The starting design is an 84-residue helical minibinder, modelled with its second and third helices and the loop between them against a helical face of a Bacillota nucleotidyltransferase.

Target sequence: MQIHLGQWAKENDGMDERESIVLSYQRAFRLLLHLKNVIAASKQVSAEDELLKEVYRDSIVKKYEILEDQLWKLLSRIFKASGLELNNPRACYRQAFKEGWIQNIDVWNDILHSRNAAAHVYNEEDYEQIKNRIVSQYVHEIEALLKYIKKEVIDRDLWNEPDRV

Starting binder sequence: MKTQEEQLKEINKELLELEEFINKIKGNDKEGFDEAVKRIKELTKKLDKFLGEGSDDPKVDELLFFLFDLFSQLFAQIIEEAKQ

Backbone model:
């Protein structure tokens, strides 16, 4: 079965599925903005202030964890509207790669691995490395995917039906 | 035992108490800051449960973004005090 971006809903659930996807997107995008804000704020902190460094690192990593969780669930909702039942993040990112929505599957495997590892890290050095990868790379990849979804899935005429409401 | 509604009401109360606590943190009070961060982490974990279940409940969104706004408020206070 081939995924078609314009296949939103069965007759009975059409507006509900679209509204659910839009709300899920808006939640993920607000999470991204909060993550970007804390990253920007962290750049104004003296590197010698251990309290602020730890607080910013912890906030960045936690916001990333929540954002990654909501991102794959957004993908899951989109693909479900196309008839695909994908209920885990690896399946969702593989499908997004197959559709051409993401270009580098290895980076997205790293994103998922780092998210899962953050829950089990016991030392400051490893946790700091996860934060550094989020700041330098992962936040940009997530933003690119969310912008693509807005432009090509949410805003496209494929589900813009005049006079539907 | 507890319903989702009861759990969300408890989280809302904790967030309001946290807001009051954060508003009272003065200067570069490390102990107050550490406590606020601890409470934010605990509340994030509680809300993460509902996000993991795929909830679309607007109350969950309201509380999550309230929590994030408190985090931003806390950081802004500490950055401003460090500049003094």
């Amino acid at each position: 079965m081939q995924i078609h971006l314009g296949q939103w809903a069965k007759e009975n659930d059409g507006m509900d599925e679209r509204e659910s996807i839009v709300l899920s997107y808006q939640r993920a995008f607000r999470l991204l903005l909060h993550l970007k804000n804390v990253i920007a704020a962290s750049k104004q902190v003296s590197a010698e202030d251990e309290l602020l460094k730890e607080v910013y690192r912890d906030s960045i990593v936690k916001k990333y964890e929540i954002l990654e969780d909501q991102l794959w669930k957004l993908l899951s909702r989109i693909f479900k509207a196309s008839g695909l039942e994908l209920n885990n993040p690896r399946a969702c990112y593989r499908q997004a790669f197959k559709e051409g929505w993401i270009q580098n599957i290895d980076v997205w495997n790293d994103i998922l691995h780092s998210r899962n590892a953050a829950a089990h890290v016991y030392n400051e050095e490893d946790y700091e490395q996860i934060k550094n990868r989020i700041v330098s790379q992962y936040v940009h990849e997530i933003e690119a995917l969310l912008k693509y979804i807005k432009k090509e899935v949410i805003d496209r005429d494929l589900w813009n039906e005049p006079d539907r409401v | 035992m507890k319903t989702q509604e009861e759990q969300l009401k408890e989280i809302n109360k904790e967030l309001l108490e946290l807001e009051e606590f954060i508003n009272k943190i003065k200067g570069n009070d490390k102990e107050g800051f550490d406590e606020a961060v601890k409470r934010i982490k605990e509340l994030t974990k509680k809300l993460d449960k509902f996000l993991g279940e795929g909830s679309d409940d607007p109350k969950v969104d309201e509380l999550l973004f309230f929590l994030f706004d408190l985090f931003s408020q806390l950081f802004a206070q500490i950055i401003e005090e460090a500049k003094q």

At one end of the interface, binder F33, V37, F75, I78 and I79 cover a hydrophobic patch around target L52, V55 and Y56. In the middle, binder F65 and F68 lie against target H34 and its neighbours. Binder K41, D56 and D61 form salt bridges with target D58, R77 and R27, respectively. Every structure here, and every gain, loss or tie in binding, is computed rather than measured. Each trial is compared with the parent sequence, the best design up to that point.

Trial 1. Where D69L is made, the binder's predicted affinity slips. Binder D69, on helix 3, only grazes target H34, and the leucine variant cannot be placed reliably on the target. So faint a contact does little to explain the loss, though a polar side chain may suit this edge position. D69 stays.

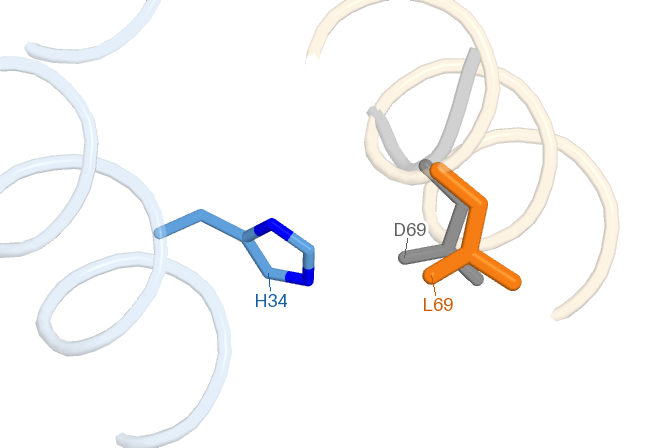
D69L overlaid on the parent's pose, with the old side chain in gray, the new one in orange and target H34 in blue. Throughout, dashed lines are the polar contacts of just the one model drawn; the description keeps to bonds found in a majority of the models.

Trial 2. With E53R, the binder is expected to hold the target about as strongly as before. Binder E53 ends helix 2 and just brushes target K73. The variant's placement is uncertain, but the tolerance of a charge reversal suggests that this glutamate contributes little. The mutation is not kept.

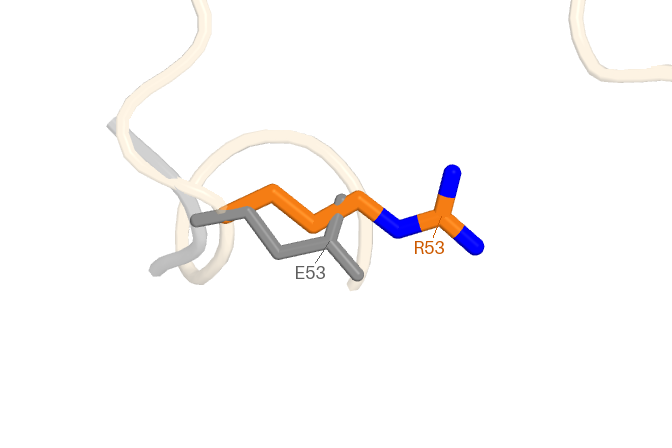
E53R, with no target residue near enough to be drawn.

Trial 3. The G54A variant, built from the parent sequence, is predicted to be the weaker binder. Binder G54 lies in the loop, where its backbone hydrogen-bonds to target R77. No dependable pose emerges with alanine. Glycine may permit a backbone turn that even a methyl group disfavors, and it remains in place.

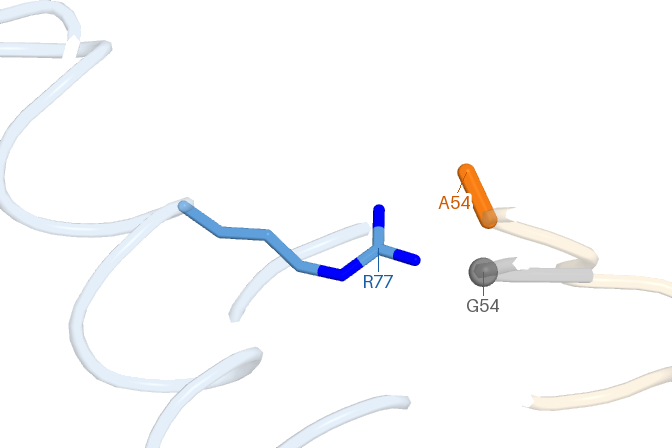
G54A superimposed on the parent's pose, beside target R77.

Trial 4. If S72N is made, predicted binding is far better. Binder S72, on helix 3, has no persistent contact with the target, while the longer asparagine just reaches target H34. Elsewhere, binder L51 stops packing against target Q70, and binder F75 against target S59. These changes do not account for so large a gain. S72N enters the parent sequence.

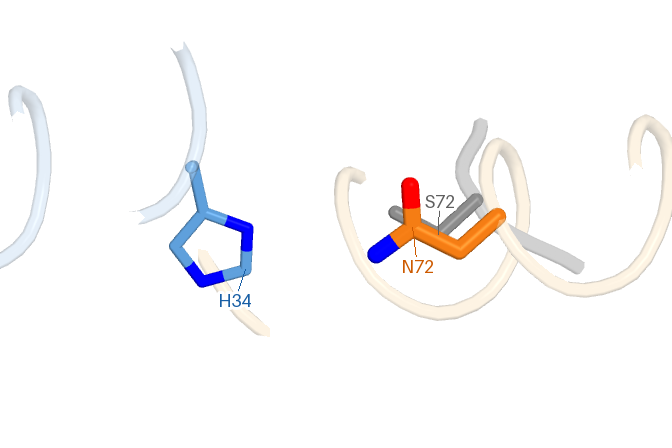
S72N shown with target H34.

Trial 5. D48V: a far worse binder by prediction. Binder D48, on helix 2, sits near the like-charged target D69 in the starting design, but in the current parent it forms a salt bridge with target K62 and rests on I66. Valine keeps the I66 contact and gives up the charge pair, which probably explains the drop. D48 is retained.

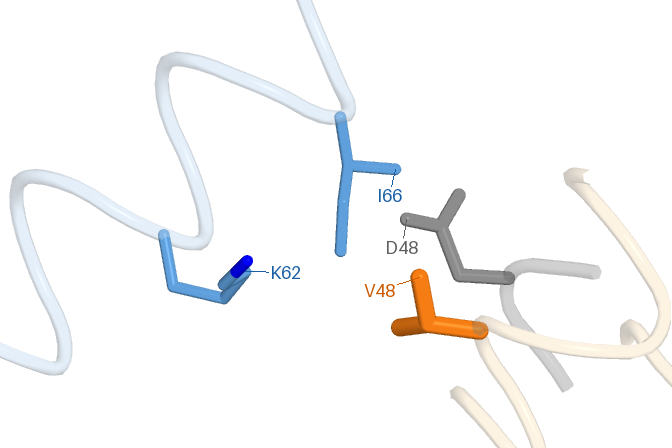
D48V next to target K62 and I66.

Trial 6. Where D48L is made, computed affinity falls steeply. Leucine offers more hydrocarbon for target I66 but cannot replace the aspartate's salt bridge to target K62, and its contacts are unresolved. Taken with valine, it suggests that hydrophobic bulk is no substitute for the negative charge here. The parent is unchanged.

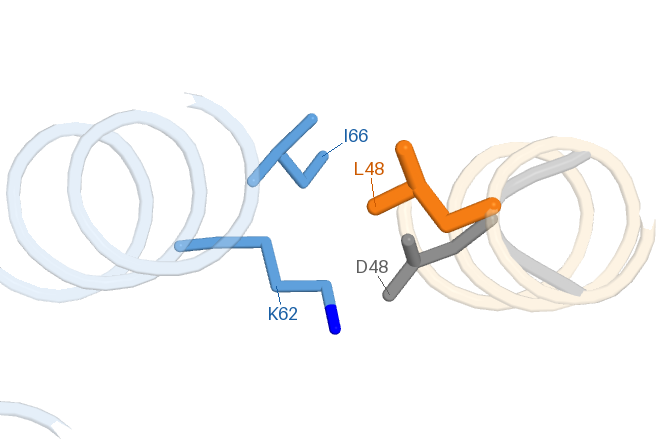
D48L laid onto the parent's pose, with target K62 and I66.

Trial 7. With F75Y, the binder is predicted to bind far less strongly. Binder F75, on helix 3, nestles against target V55 and Y56. The tyrosine variant has no trustworthy placement. Its added hydroxyl may crowd the patch or be buried without a hydrogen-bond partner. Phenylalanine stays.

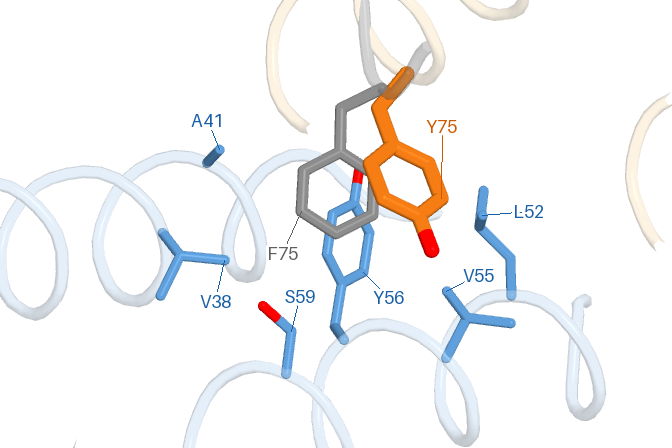
F75Y overlaid on the parent's pose, among target V38, A41, L52, V55, Y56 and S59.

Trial 8. The G52K variant is modelled as a much stronger binder than the parent sequence. Binder G52, near the end of helix 2, makes a backbone hydrogen bond to target K73, and lysine preserves it. The new positive charge lies close to target K62 and R115, which would ordinarily be unfavorable, so the contacts leave the gain unexplained. One possibility is that lysine, a better helix former than glycine, steadies the end of the helix. G52K is carried forward with S72N.

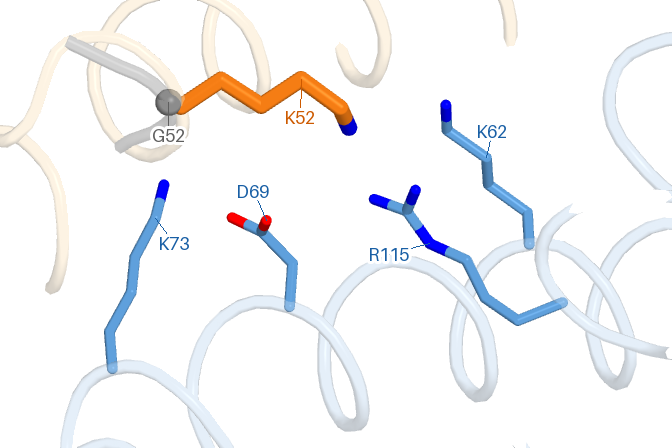
G52K amid target K62, D69, K73 and R115.

Trial 9. If L51V is made, binding is expected to be far poorer. Binder L51, on helix 2, leans on target R27, whose long side chain offers a nonpolar surface as well as a charge. The valine variant's pose is uncertain. Being shorter and branched close to the backbone, valine may both miss this surface and weaken the helix. L51 is kept.

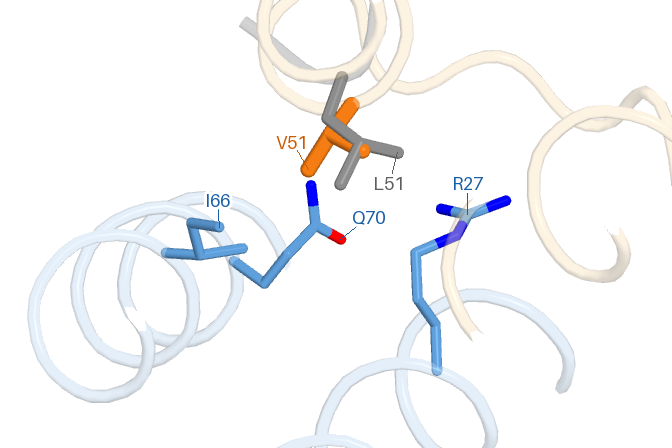
L51V with target R27, I66 and Q70.

Trial 10. F68Y: a much worse predicted binder. Binder F68 projects from helix 3 into the middle of the interface, against target L31, H34 and K63. No reliable arrangement is found for tyrosine. As at position 75, the site may lack the room or the polar partner that a ring hydroxyl needs. The mutation is dropped.

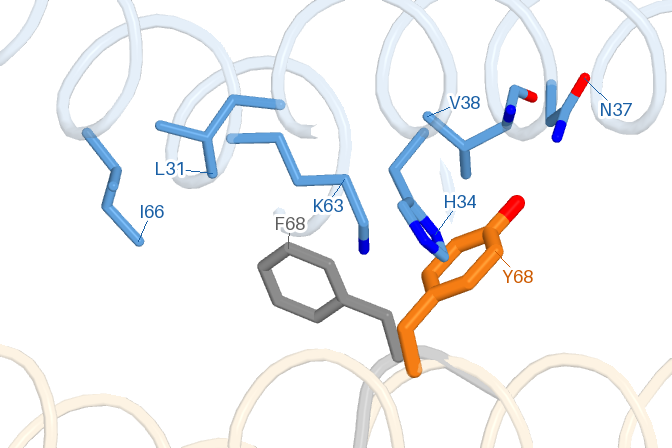
F68Y superimposed on the parent's pose, surrounded by target L31, H34, N37, V38, K63 and I66.

Trial 11. Where G54E is made, modelled affinity declines. In this parent, binder G54 only skims target R77. Glutamate comes lightly against target K73 and R77 but forms no salt bridge with either. Since alanine also fares worse here, the loop's need for glycine's backbone freedom seems to outweigh any attraction to nearby positive charge. G54 stays.

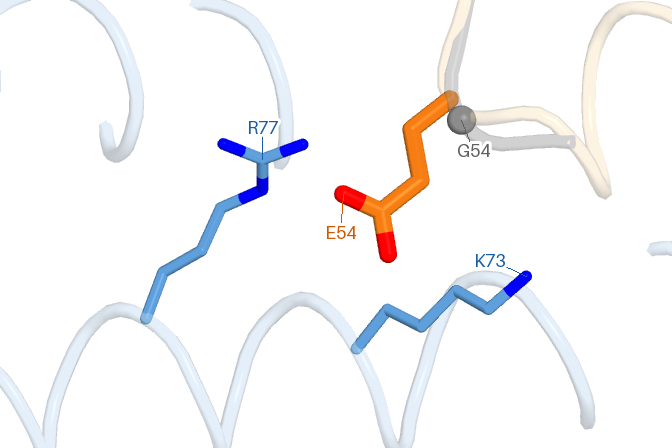
G54E near target K73 and R77.

Trial 12. With F71E, the binder is predicted to bind more strongly. Binder F71, on helix 3, lies against target V38, V55, Y56 and S59. Glutamate exchanges that packing for a hydrogen bond to target S59 and a salt bridge with target K63, while binder F75 loses its contact with target L52. The new polar pairings apparently more than repay the lost packing. F71E joins G52K+S72N in the parent sequence.

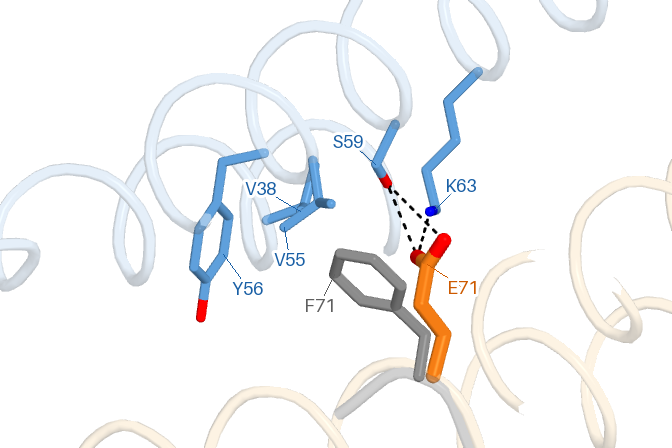
F71E among target V38, V55, Y56, S59 and K63.

Trial 13. The D34K variant is computed to be neither stronger nor weaker than the parent sequence. Binder D34, on helix 2, scarcely meets target L51, whereas lysine settles against it, presumably using its longer hydrocarbon stem. Extra contact at this margin of the interface seems to be worth little, and D34 is retained.

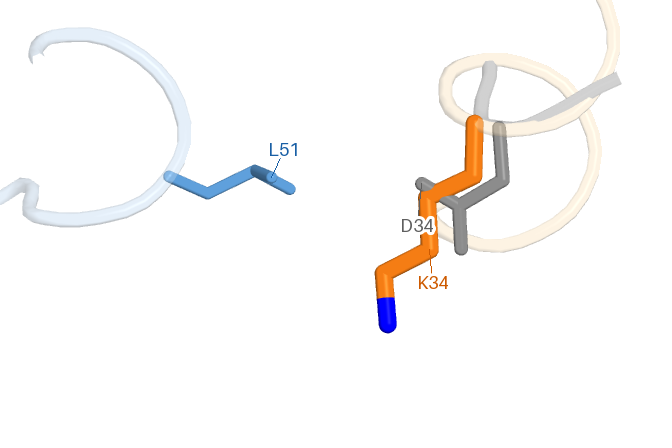
D34K beside target L51.

Trial 14. If E71L is made, predicted binding is much poorer. Leucine loses the glutamate's hydrogen bond to target S59 and its salt bridge with target K63, and only grazes those residues. Binder F33 and F75 gain packing against target L52, without rescuing the variant. With both phenylalanine and leucine behind glutamate, the polar pairing is the likely asset at this position. E71 stays.

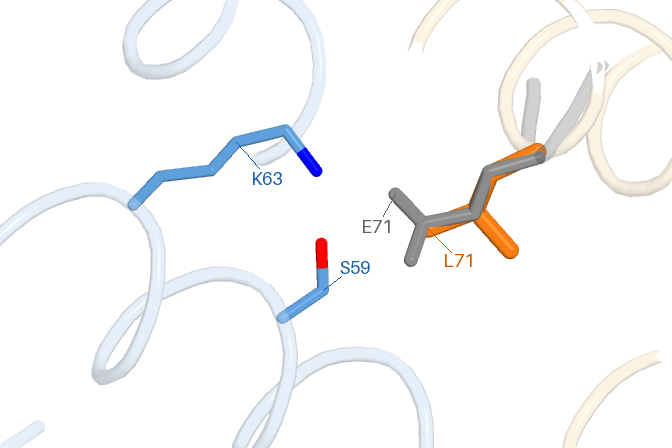
E71L with target S59 and K63.

Trial 15. I22L: essentially no change in predicted binding. Binder position 22 is on helix 1, and neither isoleucine nor leucine makes lasting contact with the target. A neutral result fits a conservative swap away from the interface. The parent keeps I22.

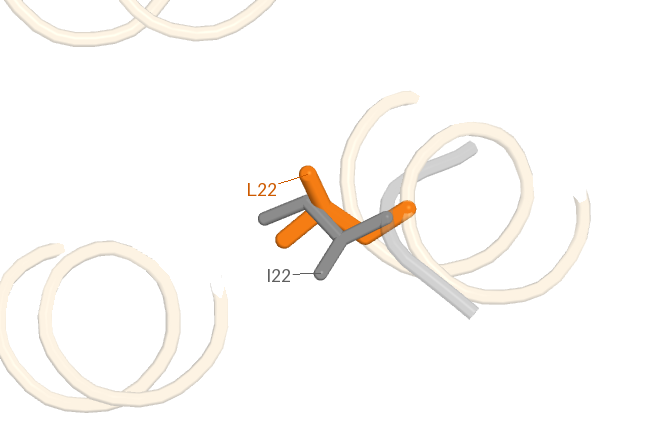
I22L, with no target residue within drawing distance.

Trial 16. Where N72E is made, computed affinity is roughly preserved. Binder N72 touches target H34 only lightly, while glutamate hydrogen-bonds to target H34 and N37 and also packs against N37. The cost of stripping water from a carboxylate may cancel the benefit of these bonds. N72 remains.

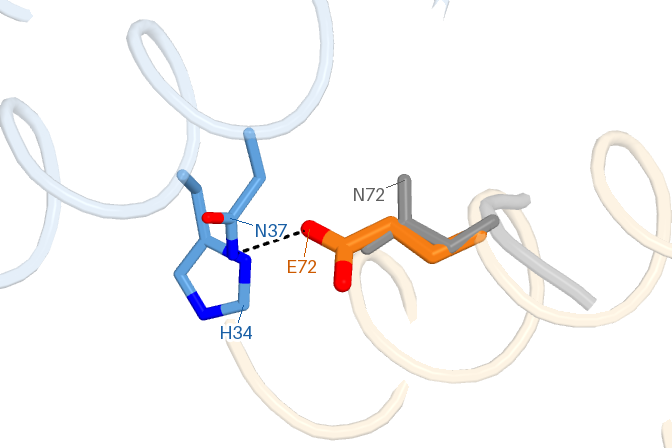
N72E alongside target H34 and N37.

Trial 17. With F75D, the binder is expected to bind far less strongly. The ring of binder F75 spans target V55 and Y56, but aspartate keeps only the Y56 contact and brings a charge into a hydrophobic patch. Together with the tyrosine result, this suggests a need for a large side chain with no polar tip. F75 is kept.

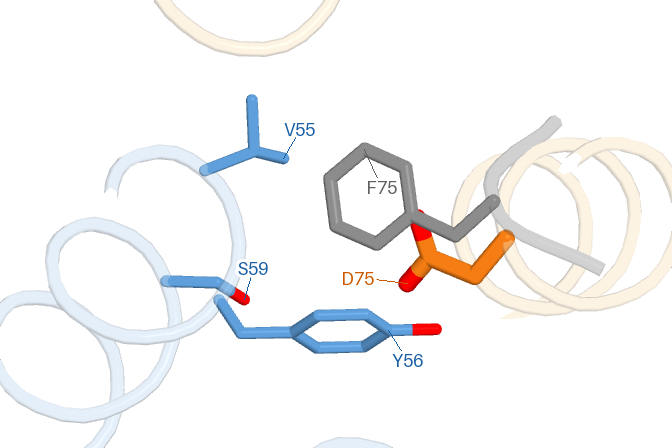
F75D facing target V55, Y56 and S59.

Trial 18. The D57S variant is predicted to bind about as well as the parent sequence. At this binder loop position, aspartate and serine alike make only glancing contact with target R27. Neighbouring binder D56 loses its salt bridge with target R77, which hints that this pairing is dispensable or that its loss is offset. The mutation is not carried forward.

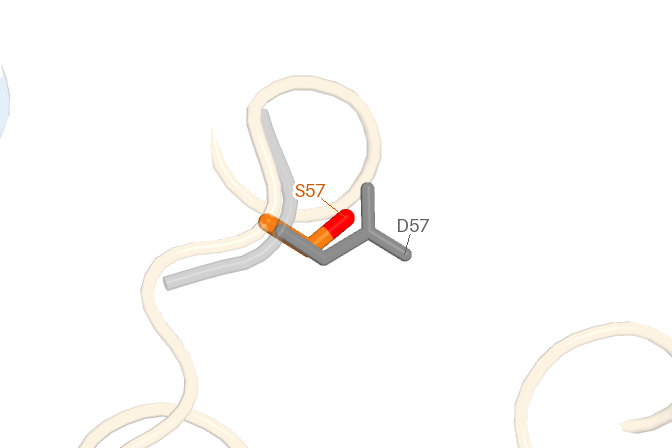
D57S, with no target residue close enough to appear.

The best design in the series is G52K+F71E+S72N. It is predicted to bind far better than the starting design, and its interface is modelled with confidence.

Final binder sequence: MKTQEEQLKEINKELLELEEFINKIKGNDKEGFDEAVKRIKELTKKLDKFLKEGSDDPKVDELLFFLFDLENQLFAQIIEEAKQ

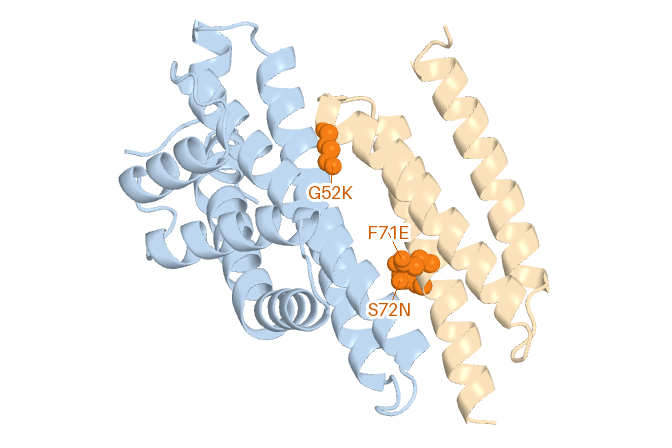
The whole final complex, with the target in pale blue, the binder in pale orange and the side chains changed by G52K+F71E+S72N as orange spheres.

Against this target, the predictions favor hydrophobic anchors combined with acids that reach the target's lysines. The anchors are binder F75 on target V55 and Y56, binder F68 on target H34 and K63, and binder L51 on target R27. Both rings do best as plain phenylalanine among the residues tried, and position 51 prefers leucine to valine. The key acids are binder D48, paired with target K62, and binder E71, paired with target K63 and S59. Hydrophobic binder residues F33, V37, F65, I78 and I79 and the salt bridges from binder K41 and D61 also line the modelled interface, although no trial tests them.

The predictions also favor lysine over glycine at binder position 52, glycine at 54, and asparagine or glutamate over serine at 72, for reasons the contacts do not settle. They argue against adding a hydroxyl at 68 or 75, placing an acid at 75, replacing the acids at 48, 69 or 71 with hydrophobic residues, and giving position 54 a side chain. The mutations tried at binder positions 22, 34, 53 and 57 leave predicted binding about the same, and added contact alone, as with D34K or N72E, is no assurance of a gain.